The binder, an antibody Fv, covered a surface of the PknH-like extracellular domain-containing protein from Mycobacterium that is formed by a helix near the C-terminus, the loop leading into it, and neighbouring strands and loops. Every structure and outcome here was predicted by a computer model of the interface, and none was measured.

Target sequence: MASEPGDNNDHWVNQAVVSFPSAAKASSFVETTAGKWKNCAGKTVTVTNKSKTYRWTFAQVVGSPPRITMLETQEGAEGWECQRAMSVANNVIVDINSCGYHITDQGGALVDKIHKETKY

Starting design: VH: EVQLVESGGGLVQPGGSLRLSCAASGFNIKYPYIHWVRQAPGKGLEWVAYILPDLDLTDYADSVKGRFTISADTSKNTAYLQMNSLRAEDTAVYYCARDMERKNGVIYGALGYWGQGTLVTVSS VL: DIQMTQSPSSLSASVGDRVTITCRASQDGYGFLAWYQQKPGKAPKLLIYSADNLQSGVPSRFSGSGSGTDFTLTISSLQPEDFATYYCQQKYYYDYTFGQGTKVEIK

The predicted pose of the binder on its target:
């Protein structure tokens, strides 16, 4: 996972497009994910990667299925943030993590664009 | 102080072209959504397009798709609306707008800042 | 197909009146519902965001309520400067949609 600041990255994006066997299963996955994100809202979580420890503070979940976003801010990283965005249409989920020092809605915008351009 | 100043409106014949500018100050245009919203005489507001310049992501209302192009030049802190194949129904005041500030990590999709508008008249 | 229907299209009221304007959306916008005020010859001004949050600098006589698809803007005691046209607006995915407007006139 490349959500932590890289030594020289000013902006970082990870995207996944996942098809499920059915629309119901895809919808269920986003529902479950929204619940998991809501459990993290307002909390700071410690993550260990390569023996280095990072602390991430989660904002509130924005929206509800079929489209959710959440901002994550890395403690002590001079404003490094990630916007996680996930949406489902039919049996397809788009899952975006967009990170940088000037995050506004890059994750949400990417999810919307990918769904608009994806034929179902 | 956040400001948006539109320019480039005028009279144009059907089938013609016009380029609108939205000069921004008080913020870096690269990062927020920048919108065009129009209002025909005596009518309500109609959203036209947005751009998120950081990722060069755009979207358009169906009524203008294929004819209008939104863009931004971040070195000039200016957004543009290129309008081609203009029709009488495109006659309107065109506003440039920016979404409100993020609050508590949330982007609300509400247009917190507006320019004064520039009038486009499409008439023979 | 996203549509926003405001009621009424216009109304006449006196200073001091309580004014209520409604907005119905054809689709749940996940709380992304805003209200704007527009005076003749001027750009719109944001009043309410996220259905019920007052924008900074907006007088407390303005309030919003509602959720899902049904929303209300209320002016508790109409002032002379409140005679204007009011618009609701929803964001749903990449769709930004305005209601047709409600004109509030002096009786």
């Amino acid at each position: 996972m490349a959500s932590e600041p890289g030594d020289n990255n000013d902006h970082w994006v990870n995207q996944a497009v996942v098809s499920f066997p059915s629309a119901a299963k895809a919808s269920s996955f986003v529902e479950t994910t929204a619940g998991k994100w809501k459990n993290c809202a307002g909390k700071t979580v410690t993550v260990t990667n390569k023996s280095k420890t990072y602390r991430w503070t989660f904002a509130q979940v924005v929206g509800s299925p079929p489209r959710i976003t959440m901002l994550e801010t890395q403690e002590g990283a001079e404003g490094w943030e990630c916007q996680r965005a996930m949406s489902v249409a039919n049996n397809v989920i788009v899952d975006i993590n967009s990170c940088g020092y000037h995050i506004t809605d890059q994750g949400g915008a990417l999810v919307d664009k990918i769904h608009k351009e994806t034929k179902y | 102080e956040v400001q948006l100043v539109e320019s480039g409106g005028g009279l144009v014949q059907p089938g013609g072209s016009l380029r609108l500018s939205c000069a921004a100050s008080g913020f870096n245009i690269k990062y927020p959504y920048i919108h065009w919203v129009r209002q025909a005489p005596g009518k309500g507001l109609e959203w036209v397009a947005y751009i998120l310049p950081d990722l060069d992501l755009t979207d358009y209302a169906d009524s203008v798709k294929g004819r209008f192009t939104i863009s931004a030049d971040t070195s000039k802190n200016t957004a543009y609306l290129q309008m081609n194949s203009l029709r009488a129904e495109d006659t309107a005041v065109y506003y440039c707008a920016r979404d409100m500030e993020r609050k508590n990590g949330v982007i609300y999709g509400a247009l917190g800042y507006w320019g004064q508008g520039t009038l486009v008249t499409v008439s023979s | 197909d996203i549509q926003m229907t405001q009621s009424p299209s216009s109304l006449s009221a006196s200073v001091g009146d309580r004014v209520t304007i409604t907005c119905r959306a054809s689709q749940d916008g996940y709380g992304f519902l805003a209200w704007y005020q527009q005076k003749p010859g001027k750009a719109p001004k944001l009043l309410i965001y996220s259905a019920d949050n007052l924008q900074s600098g907006v007088p407390s006589r303005f309030s919003g309520s509602g959720s899902g698809t049904d929303f209300t803007l209320t002016i508790s005691s109409l002032q002379p400067e409140d005679f204007a046209t009011y618009y609701c607006q929803q964001k749903y995915y990449y769709d930004y949609t305005f209601g047709q407007g409600t004109k509030v006139e002096i009786k």

Residues are numbered sequentially along each chain, not by an antibody scheme. At the start, CDR-H2 lay against the target helix from Gln106 to Lys116. CDR-H1 and CDR-H3 met the preceding target loop, His102 to Asp105, while the light chain reached target Val62, Arg67 and Asp112. Each round changed the best design so far, called the parent.

In round 1, heavy Y31S made predicted binding far weaker. Heavy Tyr31 had rested against target His102, with a backbone hydrogen bond to target Thr104. The serine variant could not be placed reliably. Since serine retains the backbone groups, the loss probably came from the missing tyrosine side chain.

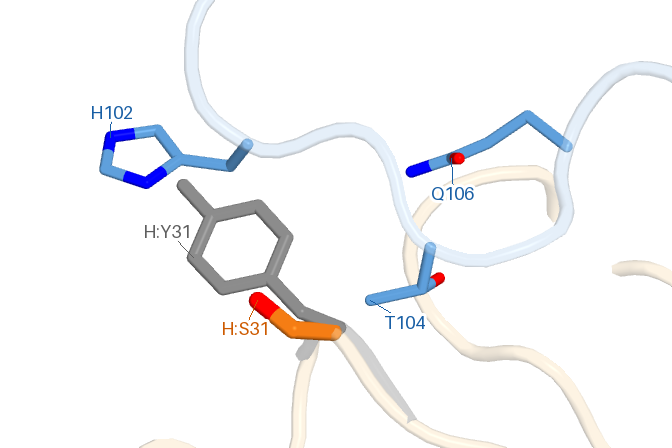
Heavy Y31S laid onto the parent's pose, with the old side chain in gray, the new one in orange, and target His102, Thr104 and Gln106 in blue. Dashes in these pictures mark polar contacts in a single prediction; the text follows the consensus of the predictions, so the two can differ.

Round 2, heavy Y33L, left predicted affinity about the same. The tyrosine had hydrogen-bonded to target Asp105 and lain against it and Ala109, whereas leucine only grazed Asp105. Elsewhere, heavy Lys30 gained a salt bridge to target Asp10, and heavy Leu57 lost touch with target Lys113. Gains and losses may have cancelled, and the parent was kept.

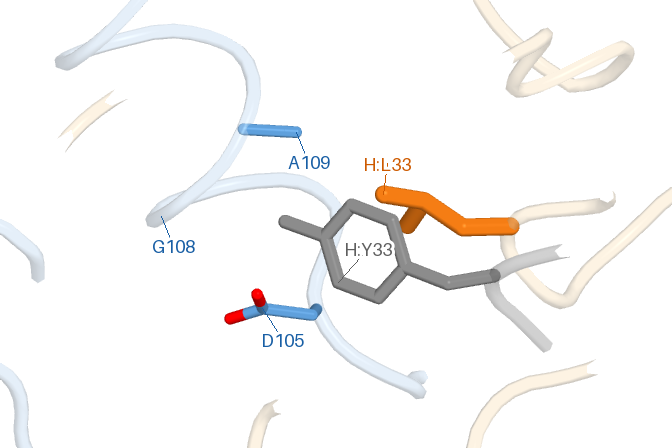
Heavy Y33L beside target Asp105, Gly108 and Ala109.

With heavy Y31K in round 3, the design was predicted to bind far more weakly. No dependable pose emerged. Lysine is long but flexible and charged, and it was probably a poor substitute for a flat ring against target His102.

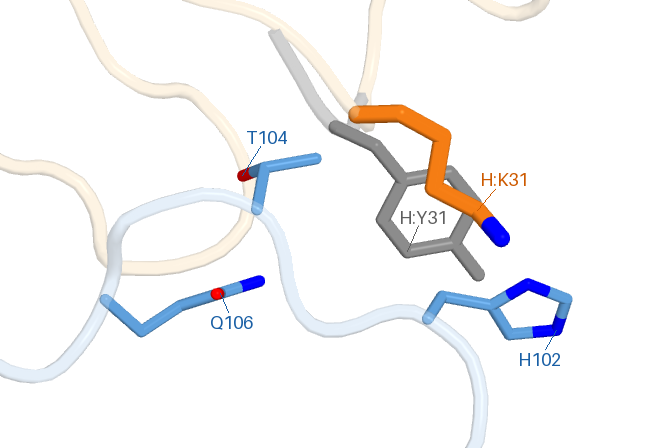
Heavy Y31K overlaid on the parent's pose near target His102, Thr104 and Gln106.

Round 4 tried heavy R102I, and predicted binding was essentially unchanged. Arginine had touched target Leu71, formed a salt bridge with Glu81 and hydrogen-bonded to the backbone of Ile103. Isoleucine instead leaned on target Thr104, which heavy Ile107 ceased to contact. The arginine's polar bonds may have barely repaid the cost of shedding water. The change was not carried forward.

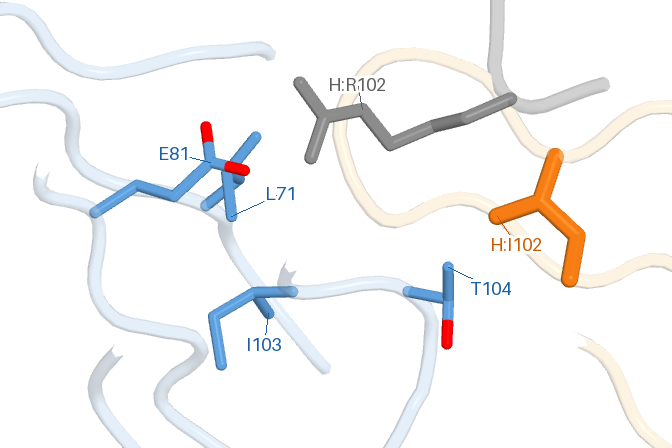
Heavy R102I among target Leu71, Glu81, Ile103 and Thr104.

Heavy L55F, in round 5, raised predicted affinity. Leucine had sat against target His11, Gln106 and Leu110, and phenylalanine kept those neighbours while also reaching Val13. The broader ring seemed to cover this partly hydrophobic patch between strand and helix more fully. This variant became the parent.

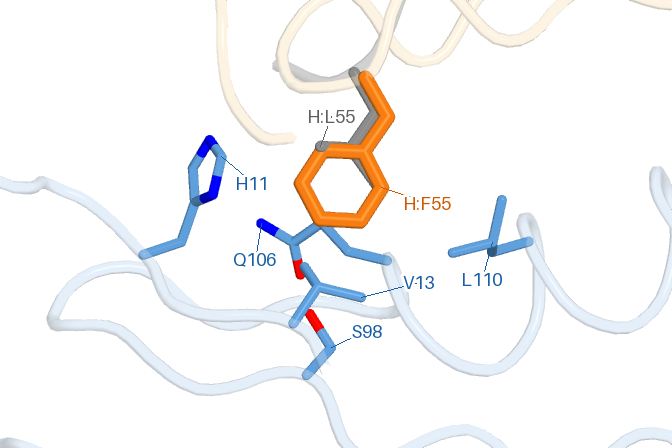
Heavy L55F with target His11, Val13, Gln106 and Leu110.

In round 6, heavy I107P lowered predicted affinity. Isoleucine had contacted target Thr104 and Asp105, but proline kept only Asp105. The lost contact may explain the drop, though proline also restricts the backbone and could have strained CDR-H3.

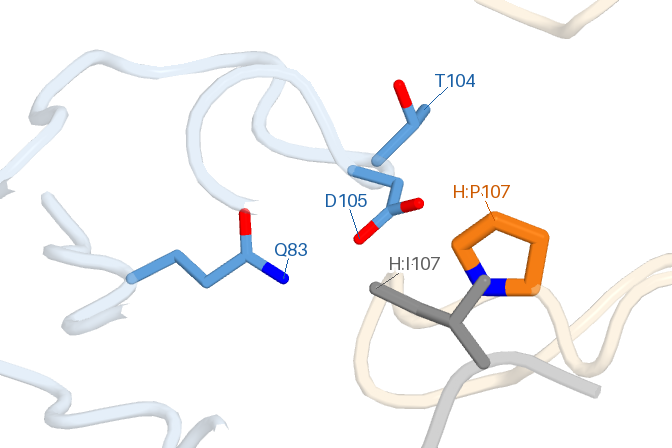
Heavy I107P near target Gln83, Thr104 and Asp105.

Round 7 introduced heavy D54H, which was predicted to bind much more weakly. The aspartate had hydrogen-bonded to target His11 and Gln106 and nestled against the latter. The histidine variant's placement was too uncertain to read, but a bulkier, mostly neutral ring was unlikely to reproduce the bonds of a compact carboxylate.

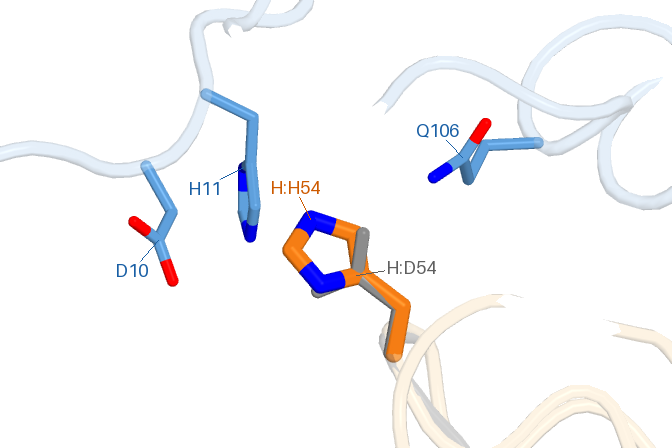
Heavy D54H set onto the parent's pose beside target Asp10, His11 and Gln106.

After heavy K30I in round 8, predicted affinity fell sharply. The lysine had only brushed target Asp10, and the variant had no trustworthy pose, so the contacts did not explain so large a loss. Attraction to that acidic residue, or an effect on the shape of CDR-H1, may have been involved.

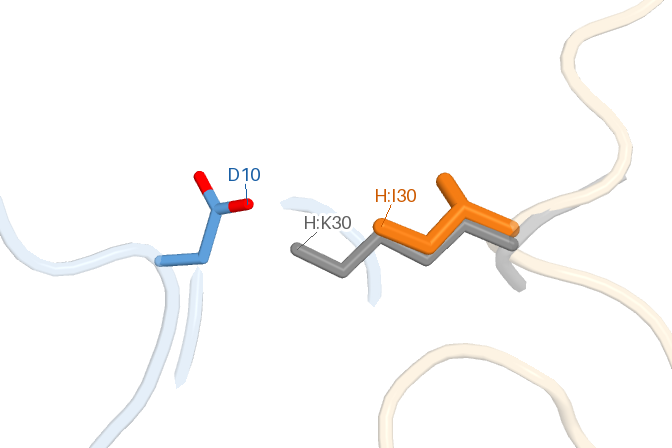
Heavy K30I laid onto the parent's pose next to target Asp10.

Round 9, heavy D54G, gave far weaker predicted binding. The complex could not be modelled with confidence. Glycine has no side chain to bond with target His11 or Gln106. Together with the histidine result, this suggested that the site depended on aspartate's chemistry and that size alone was not the issue.

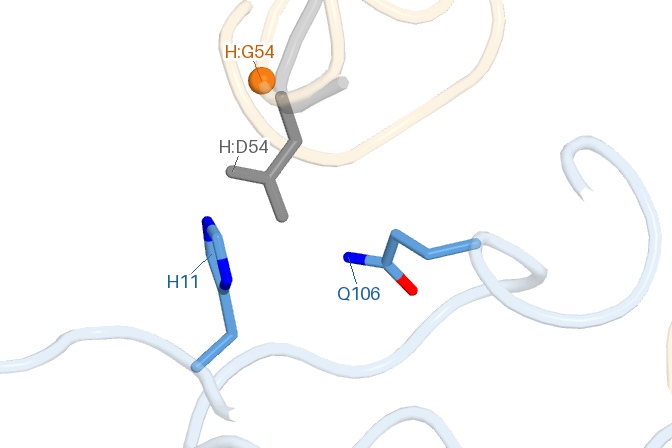
Heavy D54G superimposed on the parent's pose with target His11 and Gln106.

Heavy Y31N followed in round 10, and predicted affinity fell steeply. The variant's contacts could not be established. Asparagine is polar, like the tip of tyrosine, but that apparently did not replace the ring lying on target His102.

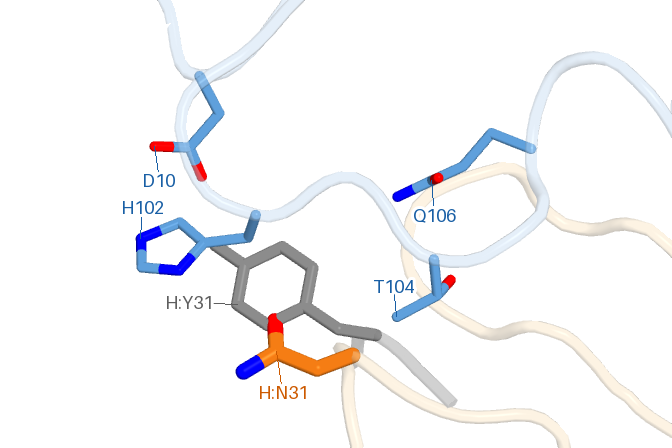
Heavy Y31N placed on the parent's pose near target Asp10, His102, Thr104 and Gln106.

In round 11, heavy G105V was predicted to bind far more weakly. The glycine had skimmed target Ala59, Val62 and Leu71, and with valine no reliable arrangement was found. A branched side chain may have crowded this spot, or CDR-H3 may have needed a backbone turn that glycine adopts most easily.

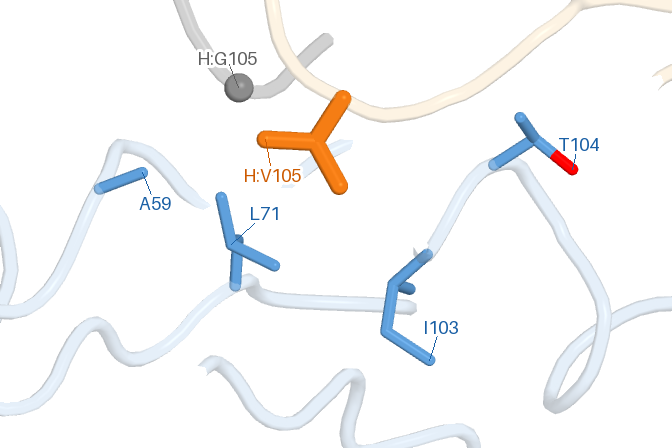
Heavy G105V with target Ala59, Leu71, Ile103 and Thr104.

Round 12 brought heavy L52F, and predicted binding became far stronger. Leucine had contacted only target Gln106, whereas phenylalanine spread across Asp105, Gln106 and Ala109. Heavy Asp54 no longer pressed against target Gln106, but a flat ring covering the start of the helix apparently outweighed that loss. The new parent carried heavy L52F+L55F.

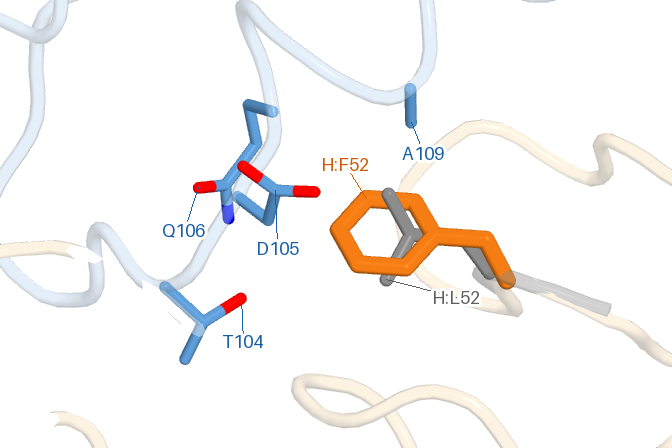
Heavy L52F beside target Thr104, Asp105, Gln106 and Ala109.

With heavy Y31W in round 13, predicted binding was much weaker. The pose was uncertain, so nothing showed whether the contacts with target His102 and Thr104 survived. Aromatic character alone was evidently insufficient. With serine, lysine and asparagine also disfavored, the site seemed to require tyrosine's particular size and shape.

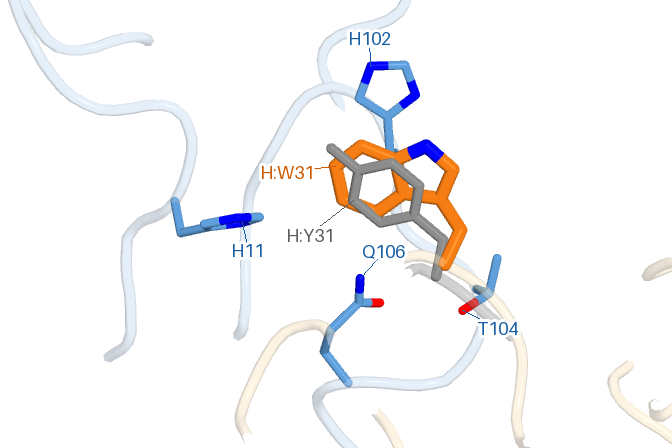
Heavy Y31W near target His11, His102, Thr104 and Gln106.

Round 14 tested heavy F55I, and predicted affinity fell. In this parent the phenylalanine lay against target His11, Gln106 and Leu110, and isoleucine lost His11. Leucine and phenylalanine had both reached that histidine, so isoleucine's branching close to the backbone probably suited the patch less well.

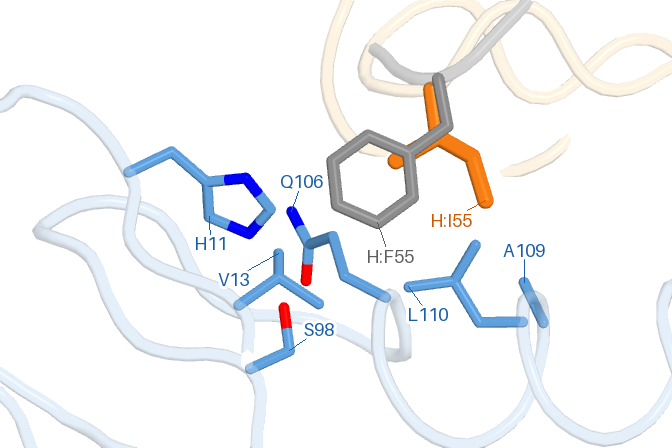
Heavy F55I with target His11, Val13, Gln106 and Leu110.

Heavy G105W, in round 15, made predicted binding far weaker. Glycine had lightly touched target Leu71, Gln83 and Thr104 in this parent, and tryptophan settled against Leu71. Hydrogen bonds also appeared from heavy Tyr33 to the backbone of target Ala109 and from light Tyr93 to that of target Val88. These gains did not explain the outcome. As with valine, added bulk or lost flexibility may have distorted the loop.

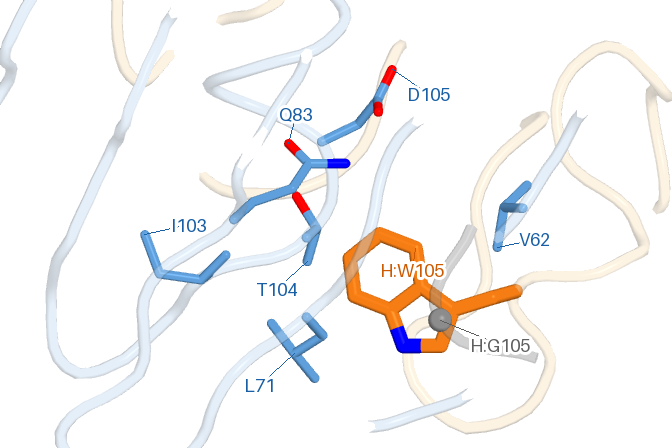
Heavy G105W, with the parent laid onto the variant's pose, near target Val62, Leu71, Gln83 and Thr104.

In round 16, light Y94S was predicted to bind more tightly. Tyrosine had lain against target Asp112 and Lys116 and hydrogen-bonded to Lys119, while serine made only glancing contact with Asp112 and Lys116. Lost contacts do not by themselves account for a gain, but a small polar residue may have left this charged stretch less crowded and better hydrated. The change was kept.

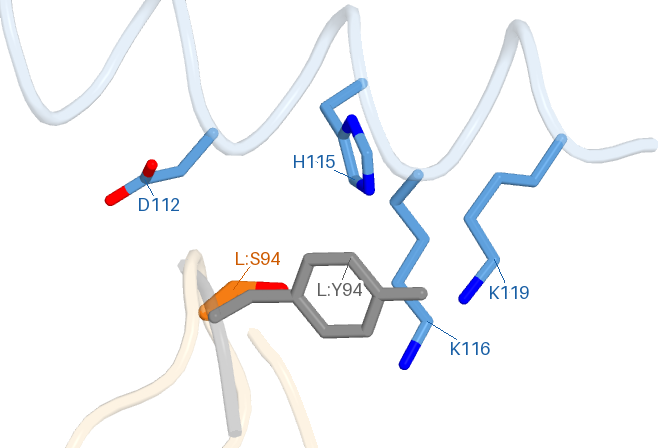
Light Y94S beside target Asp112, His115, Lys116 and Lys119.

The best design combined heavy L52F+L55F with light Y94S. It was predicted to bind far more tightly than the start, and its interface was modelled with confidence.

Final design: VH: EVQLVESGGGLVQPGGSLRLSCAASGFNIKYPYIHWVRQAPGKGLEWVAYIFPDFDLTDYADSVKGRFTISADTSKNTAYLQMNSLRAEDTAVYYCARDMERKNGVIYGALGYWGQGTLVTVSS VL: DIQMTQSPSSLSASVGDRVTITCRASQDGYGFLAWYQQKPGKAPKLLIYSADNLQSGVPSRFSGSGSGTDFTLTISSLQPEDFATYYCQQKYYSDYTFGQGTKVEIK

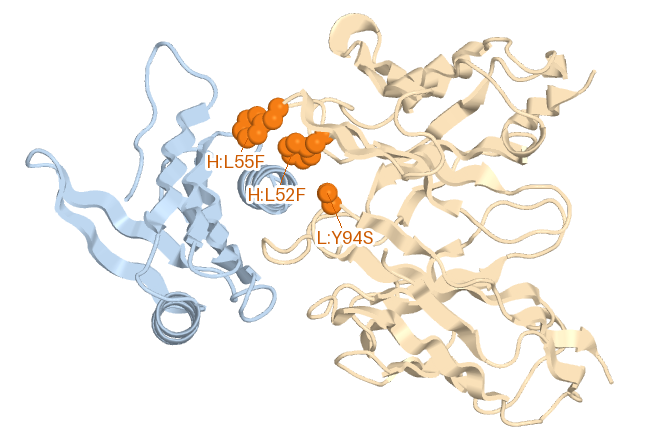
The whole final complex, with the target in pale blue, the binder in pale orange, and the side chains of heavy L52F+L55F and light Y94S as orange spheres.

Against this target, the predictions favored aromatic rings at heavy positions 52 and 55, covering target Asp105, Gln106, Ala109, Leu110 and His11. Between those rings they favored keeping heavy Asp54 as a hydrogen-bond partner for target Gln106. They also favored heavy Tyr31 against target His102, lysine at heavy 30, glycine at heavy 105 and isoleucine over proline at heavy 107. At light 94, facing target Asp112 and Lys116, small polar serine was preferred to tyrosine.

Heavy Tyr33 and Arg102 each tolerated the aliphatic replacement tried, despite their polar bonds. The changes to avoid were replacing heavy Lys30, Tyr31 or Asp54, adding bulk at heavy Gly105, and placing isoleucine at heavy 55 or proline at heavy 107. Added contact went with stronger predicted binding where CDR-H2 met the helix, but it was an unreliable guide elsewhere.